Client: This site mixes exposed hydrophobic side chains, acidic and basic groups, and glycine-rich loops. How does an antibody satisfy all of them? The target is bacterial phosphoribosyl-AMP cyclohydrolase: MENIKINNLKYDSNGLIPTVVQERETKEILMVAYSNKESLEMTIKNKFGYFWSRSKNKLWKKGETSGNLLKLFNIYTDCDNDTLIFEVELQGSAACHTGSRSCFFKKIEE

The starting Fv, numbered sequentially along each chain, is: VH: QVQLQESGAELVRPGASVKLSCKASGYTVTDYFMNWVKQRPGQGLEWIGNIIPAPGIINYNQKFKDKATLTVDKSSNTAYIQLSSPTSEDSAVYYCTRKSSIGHYWGQGTTLTVSA VL: DIQLTQSPALMSASPGEKVTMTCSASSSINDVYWYQQKPRSSPKPWIYLTSRLASGVPARFSGSGSGTSYSLTISSMEAEDAATYYCQQEKGAKLTFGGGTKLELK

Folding the sequences together gives this model.
């Protein structure tokens, strides 16, 4: 496994990097959010998912009030260093703010 | 390998506060919710509450909010439940349990007997 | 708070019979978990995420349901299946257990 430092990640023009959250045991894709350098450093330090809110322009800790925390196991980047996967264990029942286990519950019609 | 080892059976008099323990191995106890569950003889399972110390969250079933106090000692990797002012209705087996992605890990249970 | 009601509280089945027990939630939930408990033992994980069998659980067991209505089914009863079964749900890291269904061998 190649090790990449967070300073070598390719953030977008707003300093953001898309972050996919995958459940460790079931392999479910739970949600997608955005990280910046600060939120990624907090995630690594505390071992729980932190993200950057584009709409509120601030750091947020997933599950801080609801208890639906994302316990971090590993972070991977892709071949271009421009996308992250957080490999997590969901500590609650819902990764989605709507109350669903996964945010990916709507199927696109052709 | 995750294991939860609970303290041994307790016999107490009514009103004598008691503290039961659940020692975790194979993981860091502060990083996961530790749940406590009560089971009276011949009866079902009741959730008492849980605690996750790293983010500082404690939840109680309202029924037990004035009965139980949940704590964790990071240095010994051990979770605790303290029962205040025990009565005969507190006589039960007390389990600790930790969620995993595909189920829960359970301790073996601690039998508490509150005798007059 | 979510309440779970299991039905029936007590049932009997002969070897080879199909067994179905239910778990009803007071409002919609995402999933239920099922546990098997035998006397003087802690509960054992049996079915997780509604329909997925825990490790070592025989294929004759299945789980199904959604919303407020969930079930555990044994396609063909065996003597070792006699136990009490509990359903459990989680919402916001808070847990609720059903009252249990005691399954006896007839």
């Amino acid at each position: 496994m190649e090790n990449i430092k967070i300073n070598n990640l390719k953030y977008d023009s707003n300093g953001l990097i898309p972050t996919v959250v995958q459940e460790r045991e079931t392999k479910e894709i739970l949600m997608v959010a955005y990280s910046n350098k600060e939120s990624l450093e907090m995630t690594i330090k505390n071992k729980f998912g932190y993200f950057w809110s584009r709409s509120k322009n601030k750091l947020w800790k997933k599950g801080e009030t609801s208890g639906n925390l994302l316990k971090l196991f590993n972070i991977y980047t892709d071949c271009d260093n421009d996308t992250l996967i957080f490999e997590v264990e969901l500590q609650g029942s819902a990764a989605c703010h709507t109350g669903s286990r996964s945010c990916f519950f709507k199927k696109i019609e052709e | 390998q995750v294991q939860l080892q609970e303290s041994g059976a307790e016999l107490v008099r009514p009103g004598a506060s008691v503290k039961l323990s659940c020692k975790a191995s194979g993981y860091t106890v502060t990083d996961y919710f530790m749940n406590w569950v009560k089971q009276r003889p011949g009866q079902g399972l009741e959730w008492i509450g849980n605690i996750i110390p790293a983010p500082g969250i404690i939840n109680y079933n309202q029924k037990f909010k004035d009965k139980a106090t949940l704590t964790v000692d990071k240095s010994s990797n051990t979770a605790y439940i303290q029962l205040s002012s025990p009565t005969s209705e507190d006589s039960a087996v007390y389990y600790c349990t930790r969620k995993s992605s595909i189920g829960h890990y359970w301790g073996q249970g601690t039998t508490l007997t509150v005798s007059a | 708070d979510i309440q779970l009601t299991q039905s029936p509280a007590l049932m009997s089945a002969s070897p080879g019979e199909k067994v179905t027990m239910t778990c009803s939630a007071s409002s919609s939930i995402n999933d239920v978990y099922w546990y098997q408990q035998k006397p003087r033992s802690s509960p054992k994980p049996w079915i997780y995420l509604t329909s997925r069998l825990a490790s070592g659980v025989p294929a004759r067991f299945s789980g199904s349901g959604s919303g407020t209505s969930y079930s555990l089914t044994i396609s063909s009863m065996e003597a070792e299946d006699a136990a009490t079964y509990y359903c459990q749900q989680e919402k916001g890291a808070k847990l609720t257990f059903g009252g249990g269904t005691k399954l006896e061998l007839k």

Consultant: It has to cover greasy surface while finding partners for the polar groups it buries. Every structure and outcome here is computed, with binding judged from predicted interfaces and never measured.

Client: Heavy-chain Ile52 rests on target Phe48 and Leu69, and heavy-chain Ile102 on target Glu25. Would Ile52→Met with Ile102→Arg outcompete the starting design?

Consultant: Yes, the predictions say so, and both carry forward. The methionine also reaches target Gln91, while the arginine only grazes Glu25. Flexible packing or complementary charge could be responsible.

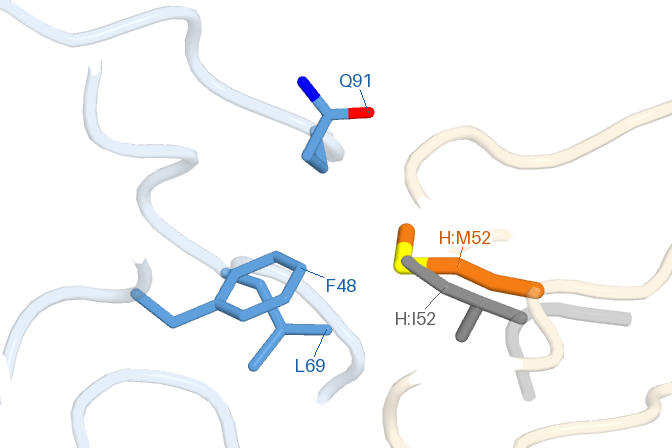
Heavy-chain Ile52→Met by target Phe48, Leu69 and Gln91, with the old side chain gray, the new orange and target residues blue. These views use one predicted model apiece and draw its polar contacts as dashes; the text goes by what most predictions agree on, which may be fewer bonds.

Client: Light-chain Asn30 hydrogen-bonds to the backbone of target Ser93 and Gly99, and light-chain Gly92 brushes target Ser66 and Ser93. Before I order Asn30→Phe with Gly92→Ser, do they hurt binding?

Consultant: Yes, predicted binding suffers, so neither stays. The serine remains marginal. The phenylalanine lies against target Gly99 and Ser100 but cannot replace the amide's hydrogen bonds, a likely cost.

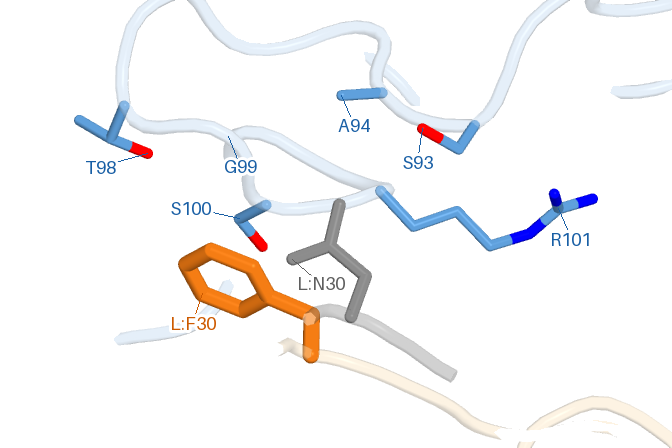
Light-chain Asn30→Phe by target Ser93, Gly99 and Ser100.

Client: Heavy-chain Phe33 leans on target Gln91. Rank Phe33→Tyr against the best design so far.

Consultant: The variant is predicted to bind more strongly and takes over. The ring keeps its contact, and the added hydroxyl hydrogen-bonds to the backbone of target Gly67, which probably explains the gain.

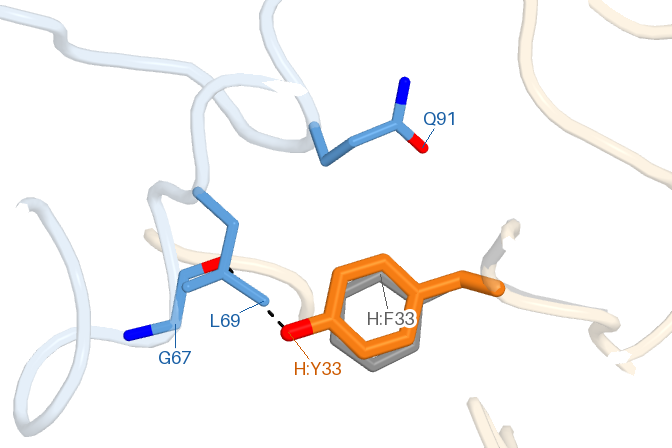
Heavy-chain Phe33→Tyr by target Gly67, Leu69 and Gln91.

Client: Heavy-chain Tyr32 hydrogen-bonds to target Glu89 and touches Lys71 and Gln91; heavy-chain Ser101 hydrogen-bonds to target Glu23. How would you characterise the impact of Tyr32→Ser with Ser101→His?

Consultant: The modelled bound state is destabilised, so both are dropped. The new serine hardly reaches the tyrosine's partners, and the histidine touches target Glu25 without bonding to Glu23. Either loss could matter.

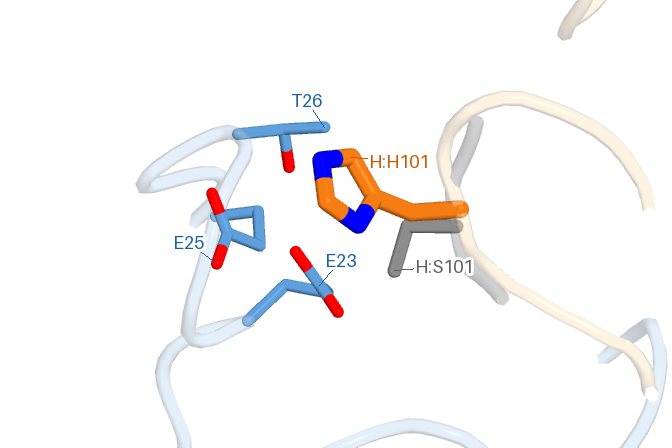
Heavy-chain Ser101→His by target Glu23, Glu25 and Thr26.

Client: Light-chain Leu49 sits against target Arg101. Does Leu49→Trp weaken binding when heavy-chain Ser101→Lys replaces that Glu23 partner?

Consultant: Yes, in the prediction, and neither is kept. The lysine forms a salt bridge with target Glu25, and the tryptophan adds target Thr26. But the Glu23 bond goes, as does light-chain Asn30's bond to target Ser93, perhaps outweighing the additions.

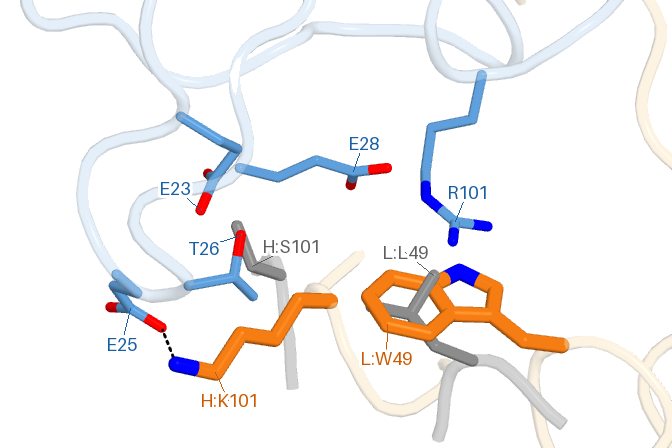
Heavy-chain Ser101→Lys and light-chain Leu49→Trp by target Glu23, Glu25, Thr26 and Arg101.

Client: Heavy-chain Tyr33 holds target Gly67 and Gln91, while light-chain Asp31 skims target Arg101. Would Tyr33→Met with Asp31→Gly outcompete the best design so far?

Consultant: No, it is predicted to lose badly and is discarded. No reliable pose emerges, so contacts cannot explain it, though I suspect the missing ring and hydroxyl.

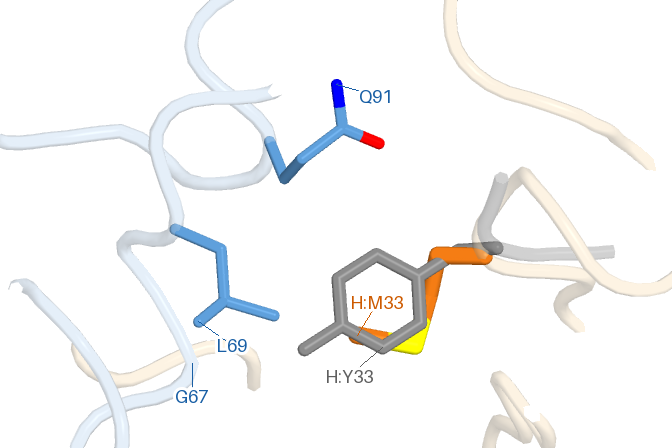
Heavy-chain Tyr33→Met by target Gly67, Leu69 and Gln91.

Client: Heavy-chain Ala54 scarcely meets target Phe48, and heavy-chain Pro55 touches Phe48 and Leu69. Before I order Ala54→His with Pro55→Phe, do they hurt?

Consultant: No, they help predicted binding, and both are adopted. Both rings settle against Phe48, and the phenylalanine also contacts Leu69 and target Lys61. Together they probably cover this hydrophobic patch more fully.

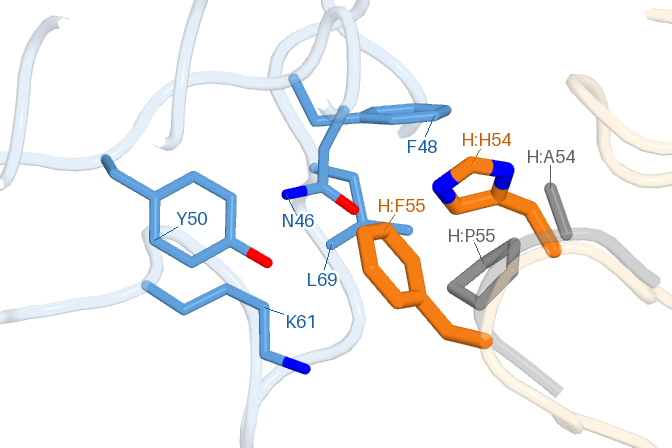
Heavy-chain Ala54→His and Pro55→Phe by target Phe48, Lys61 and Leu69.

Client: Light-chain Arg52 now touches target Thr26. Which binds more strongly, Arg52→His or the best design so far?

Consultant: Neither; the predictions are equivalent, so arginine stays. The histidine makes no lasting contact, suggesting that touching Thr26 is worth little.

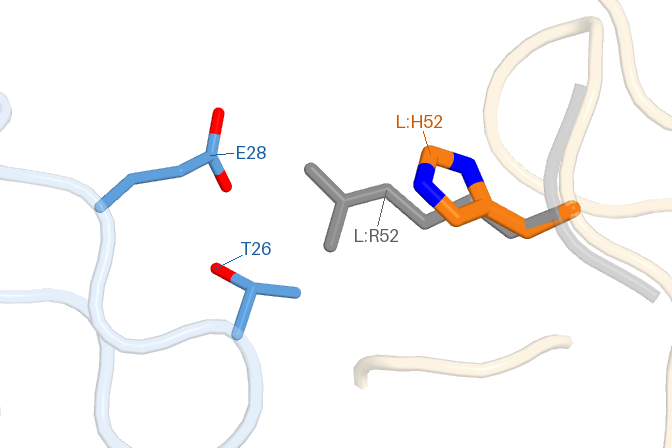
Light-chain Arg52→His by target Thr26 and Glu28.

Client: Heavy-chain Arg98 forms a salt bridge with target Glu89. What does Arg98→Lys do to the bound state?

Consultant: It is essentially unaltered in the model, so arginine remains. Lysine preserves the bridge, although heavy-chain Tyr32 loses its Glu89 bond. Either cation seems to serve.

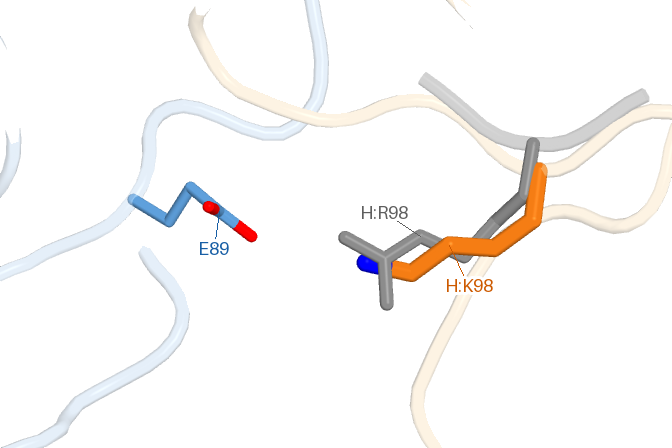
Heavy-chain Arg98→Lys by target Glu89.

Client: Light-chain Glu90 lies against target Gly92 and Ser93, bonding to the latter through its backbone. Does Glu90→Tyr weaken binding when combined with heavy-chain Arg98→Lys?

Consultant: No, predicted binding looks unaffected, and neither is adopted. The tyrosine keeps only packing on Ser93, and the lysine drifts from Glu89. Heavy-chain Ser101 now bonds to Glu89, possibly compensating.

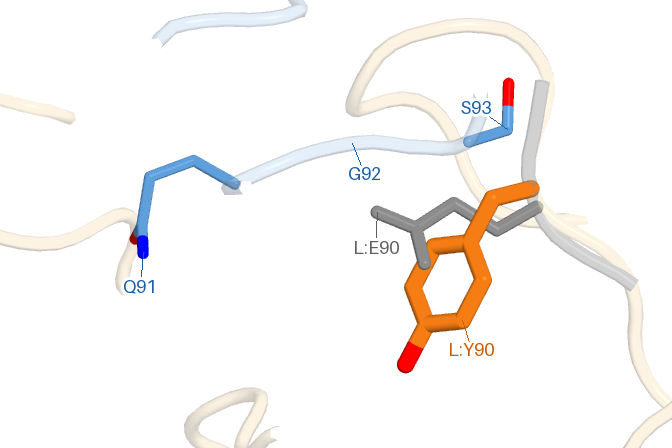
Light-chain Glu90→Tyr by target Gln91, Gly92 and Ser93.

Client: Heavy-chain Met52 covers target Phe48 and Leu69, and light-chain Gly92 now makes backbone hydrogen bonds with target Ser93. Would Met52→Val with Gly92→Leu outcompete the best design so far?

Consultant: Plausibly not; they are evenly matched in the prediction, so nothing changes. The valine retains only Leu69, and the leucine trades the bonds for contact with target Ser66. Heavy-chain His54 and Phe55 reach target Tyr50, which may offset the losses.

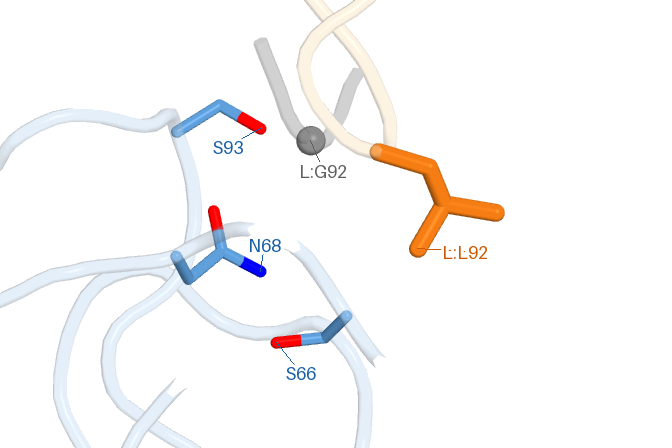
Light-chain Gly92→Leu by target Ser66, Asn68 and Ser93.

Client: Heavy-chain Tyr33, bonded to target Gly67, now shares target Leu69 with heavy-chain Met52. Before I order Tyr33→Thr with Met52→Trp, do they hurt?

Consultant: Yes, predicted binding suffers severely, and both are rejected. With no dependable pose, I can only guess that threonine is too short or tryptophan too bulky.

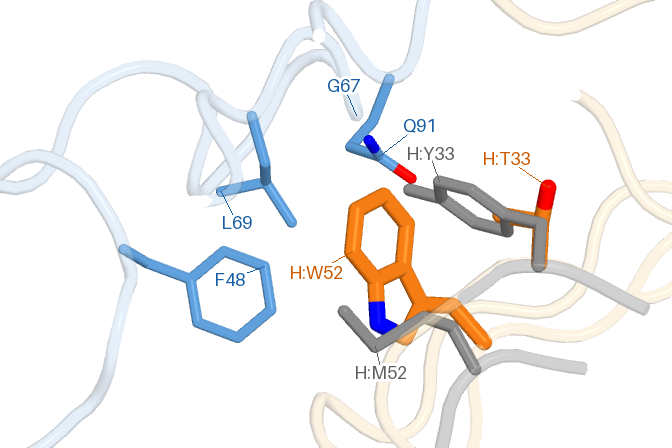
Heavy-chain Tyr33→Thr and Met52→Trp by target Phe48, Gly67, Leu69 and Gln91.

Client: Heavy-chain Tyr32 contacts target Glu89 and Gln91, and light-chain Leu49 target Arg101. Rank Tyr32→Trp with Leu49→Arg against the best design so far.

Consultant: Their predicted binding is equivalent, so neither carries forward. The tryptophan gives up the Glu89 bond but adds packing on target Lys71 and Phe73. The arginine pairs with target Glu28 yet approaches the like-charged Arg101. These trades may cancel.

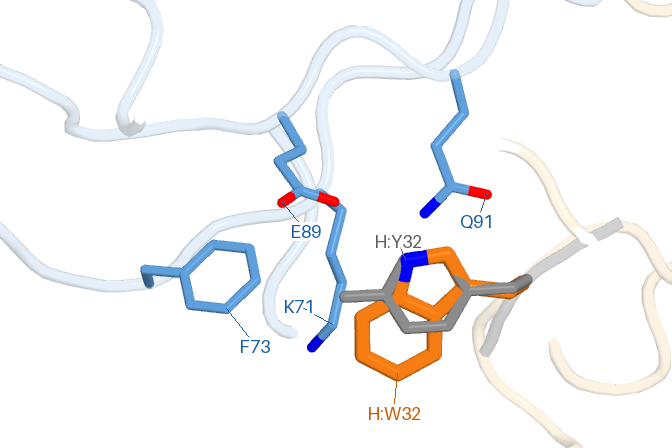
Heavy-chain Tyr32→Trp by target Lys71, Phe73, Glu89 and Gln91.

Client: How would the bound state respond to heavy-chain Tyr33→Trp with light-chain Arg52→Lys, replacing the partners of target Gly67 and Thr26 respectively?

Consultant: It is predicted to be destabilised, so both go. The lysine loses Thr26, which histidine did harmlessly. Suspicion falls on the larger ring's fit, but it keeps the Gly67 bond and the packing, so the contacts leave this unexplained.

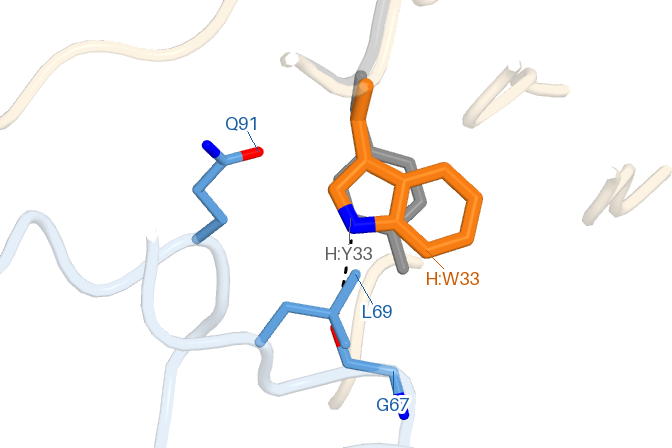
Heavy-chain Tyr33→Trp by target Gly67, Leu69 and Gln91.

Client: Heavy-chain Ser100 and His104 have no steady contact with the target. Does Ser100→Gly with His104→Phe weaken binding?

Consultant: No, it strengthens predicted binding, giving a new best design so far. Neither new residue engages the target, though light-chain Arg52 swaps target Thr26 for a salt bridge with Glu28. An indirect effect on loop shape is possible, but unproven.

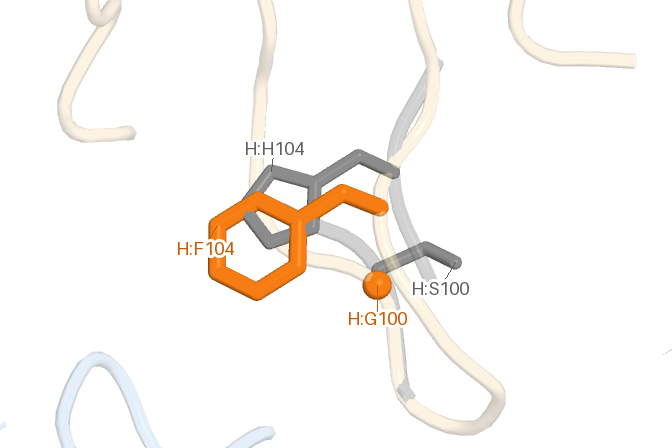
Heavy-chain Ser100→Gly and His104→Phe, with no target residue close enough to draw.

Client: Heavy-chain Tyr33 still contacts target Gly67, Leu69 and Gln91. Would Tyr33→Val alone outcompete the best design so far?

Consultant: No, it is expected to lose by a wide margin, so tyrosine stays. Valine barely reaches Gln91 and loses the rest, while heavy-chain Met52 and Phe55 slip off target Phe48. The tyrosine apparently steadies its neighbours too.

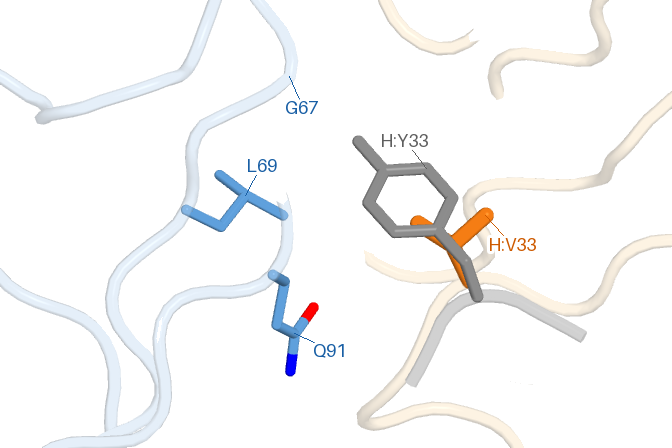
Heavy-chain Tyr33→Val by target Gly67, Leu69 and Gln91.

Client: Heavy-chain Tyr32 bonds to target Glu89, and light-chain Asp31 hardly meets target Arg101. Before I order Tyr32→Arg with Asp31→Leu, do they hurt?

Consultant: No, they are predicted to be essentially neutral and are not retained. The leucine rests on Arg101. The new arginine bridges to Glu89 but sits near target Lys71, so repulsion may offset attraction.

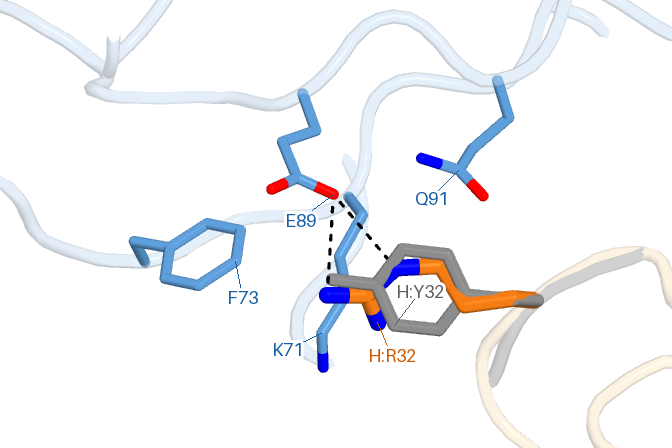
Heavy-chain Tyr32→Arg by target Lys71, Phe73, Glu89 and Gln91.

Client: Light-chain Gly92 has its backbone bonds to target Ser93. Rank Gly92→Lys against the best design so far.

Consultant: The best design so far binds more strongly in the prediction, so glycine stays. Lysine loses those bonds and only brushes target Ser66 and Ser93. Unlike leucine, it gains no packing, which may explain the cost.

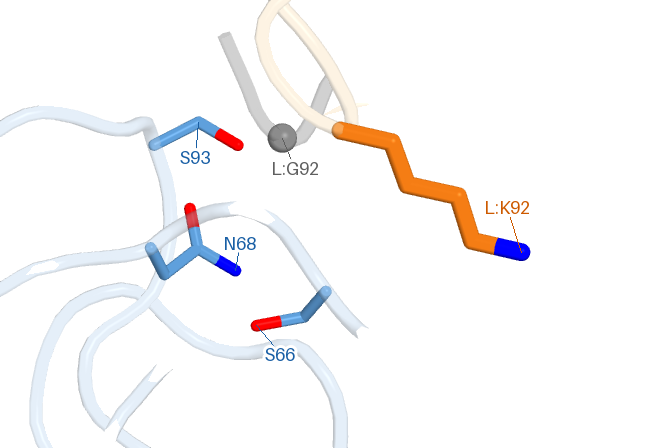
Light-chain Gly92→Lys by target Ser66, Asn68 and Ser93.

Client: Which design is best overall?

Consultant: The one with heavy-chain Phe33→Tyr, Ile52→Met, Ala54→His, Pro55→Phe, Ser100→Gly, Ile102→Arg and His104→Phe, and an unchanged light chain. Its interface is confidently modelled, and its predicted binding is far better than the start's: VH: QVQLQESGAELVRPGASVKLSCKASGYTVTDYYMNWVKQRPGQGLEWIGNIMPHFGIINYNQKFKDKATLTVDKSSNTAYIQLSSPTSEDSAVYYCTRKGSRGFYWGQGTTLTVSA VL: DIQLTQSPALMSASPGEKVTMTCSASSSINDVYWYQQKPRSSPKPWIYLTSRLASGVPARFSGSGSGTSYSLTISSMEAEDAATYYCQQEKGAKLTFGGGTKLELK

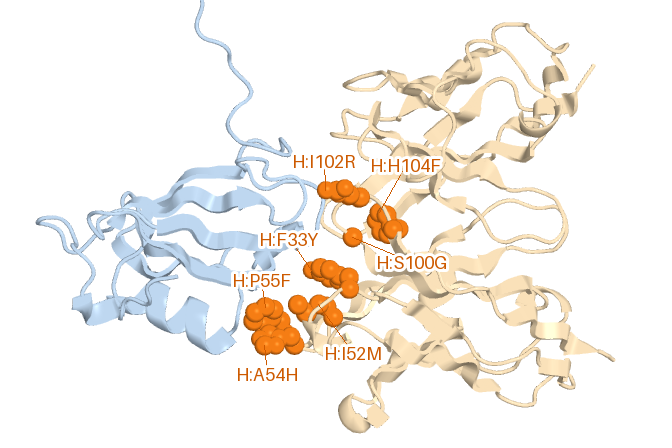
The final complex, with the target pale blue, the binder pale orange and changed side chains as orange spheres.

Client: So what does this target want?

Consultant: The predictions most clearly favor tyrosine at heavy-chain 33, packing on target Leu69 and Gln91 while bonding to the Gly67 backbone. Beside it, they favor covering target Phe48 and Leu69 with a medium hydrophobic residue at heavy-chain 52 and rings at 54 and 55.

Around that core, they favor partners for the target's glutamates: heavy-chain Ser101 for Glu23, heavy-chain Arg102 for Glu25, and a cation at heavy-chain 98 with a large side chain at 32 for Glu89. Heavy-chain Asp31 pairs with target Lys71 and heavy-chain Lys99 bonds to the target's Gly92 backbone, though neither is varied. Light-chain Asn30 and Gly92 suit the loop around target Ser93, and heavy-chain Gly100 with Phe104 seems to help indirectly.

They count against non-aromatic residues at heavy-chain 33 and lysine at light-chain 92. Less certainly, since those mutations come in pairs, avoid tryptophan at heavy-chain 33, enlarging heavy-chain Ser101, or trading light-chain Asn30's hydrogen bonds for bulk.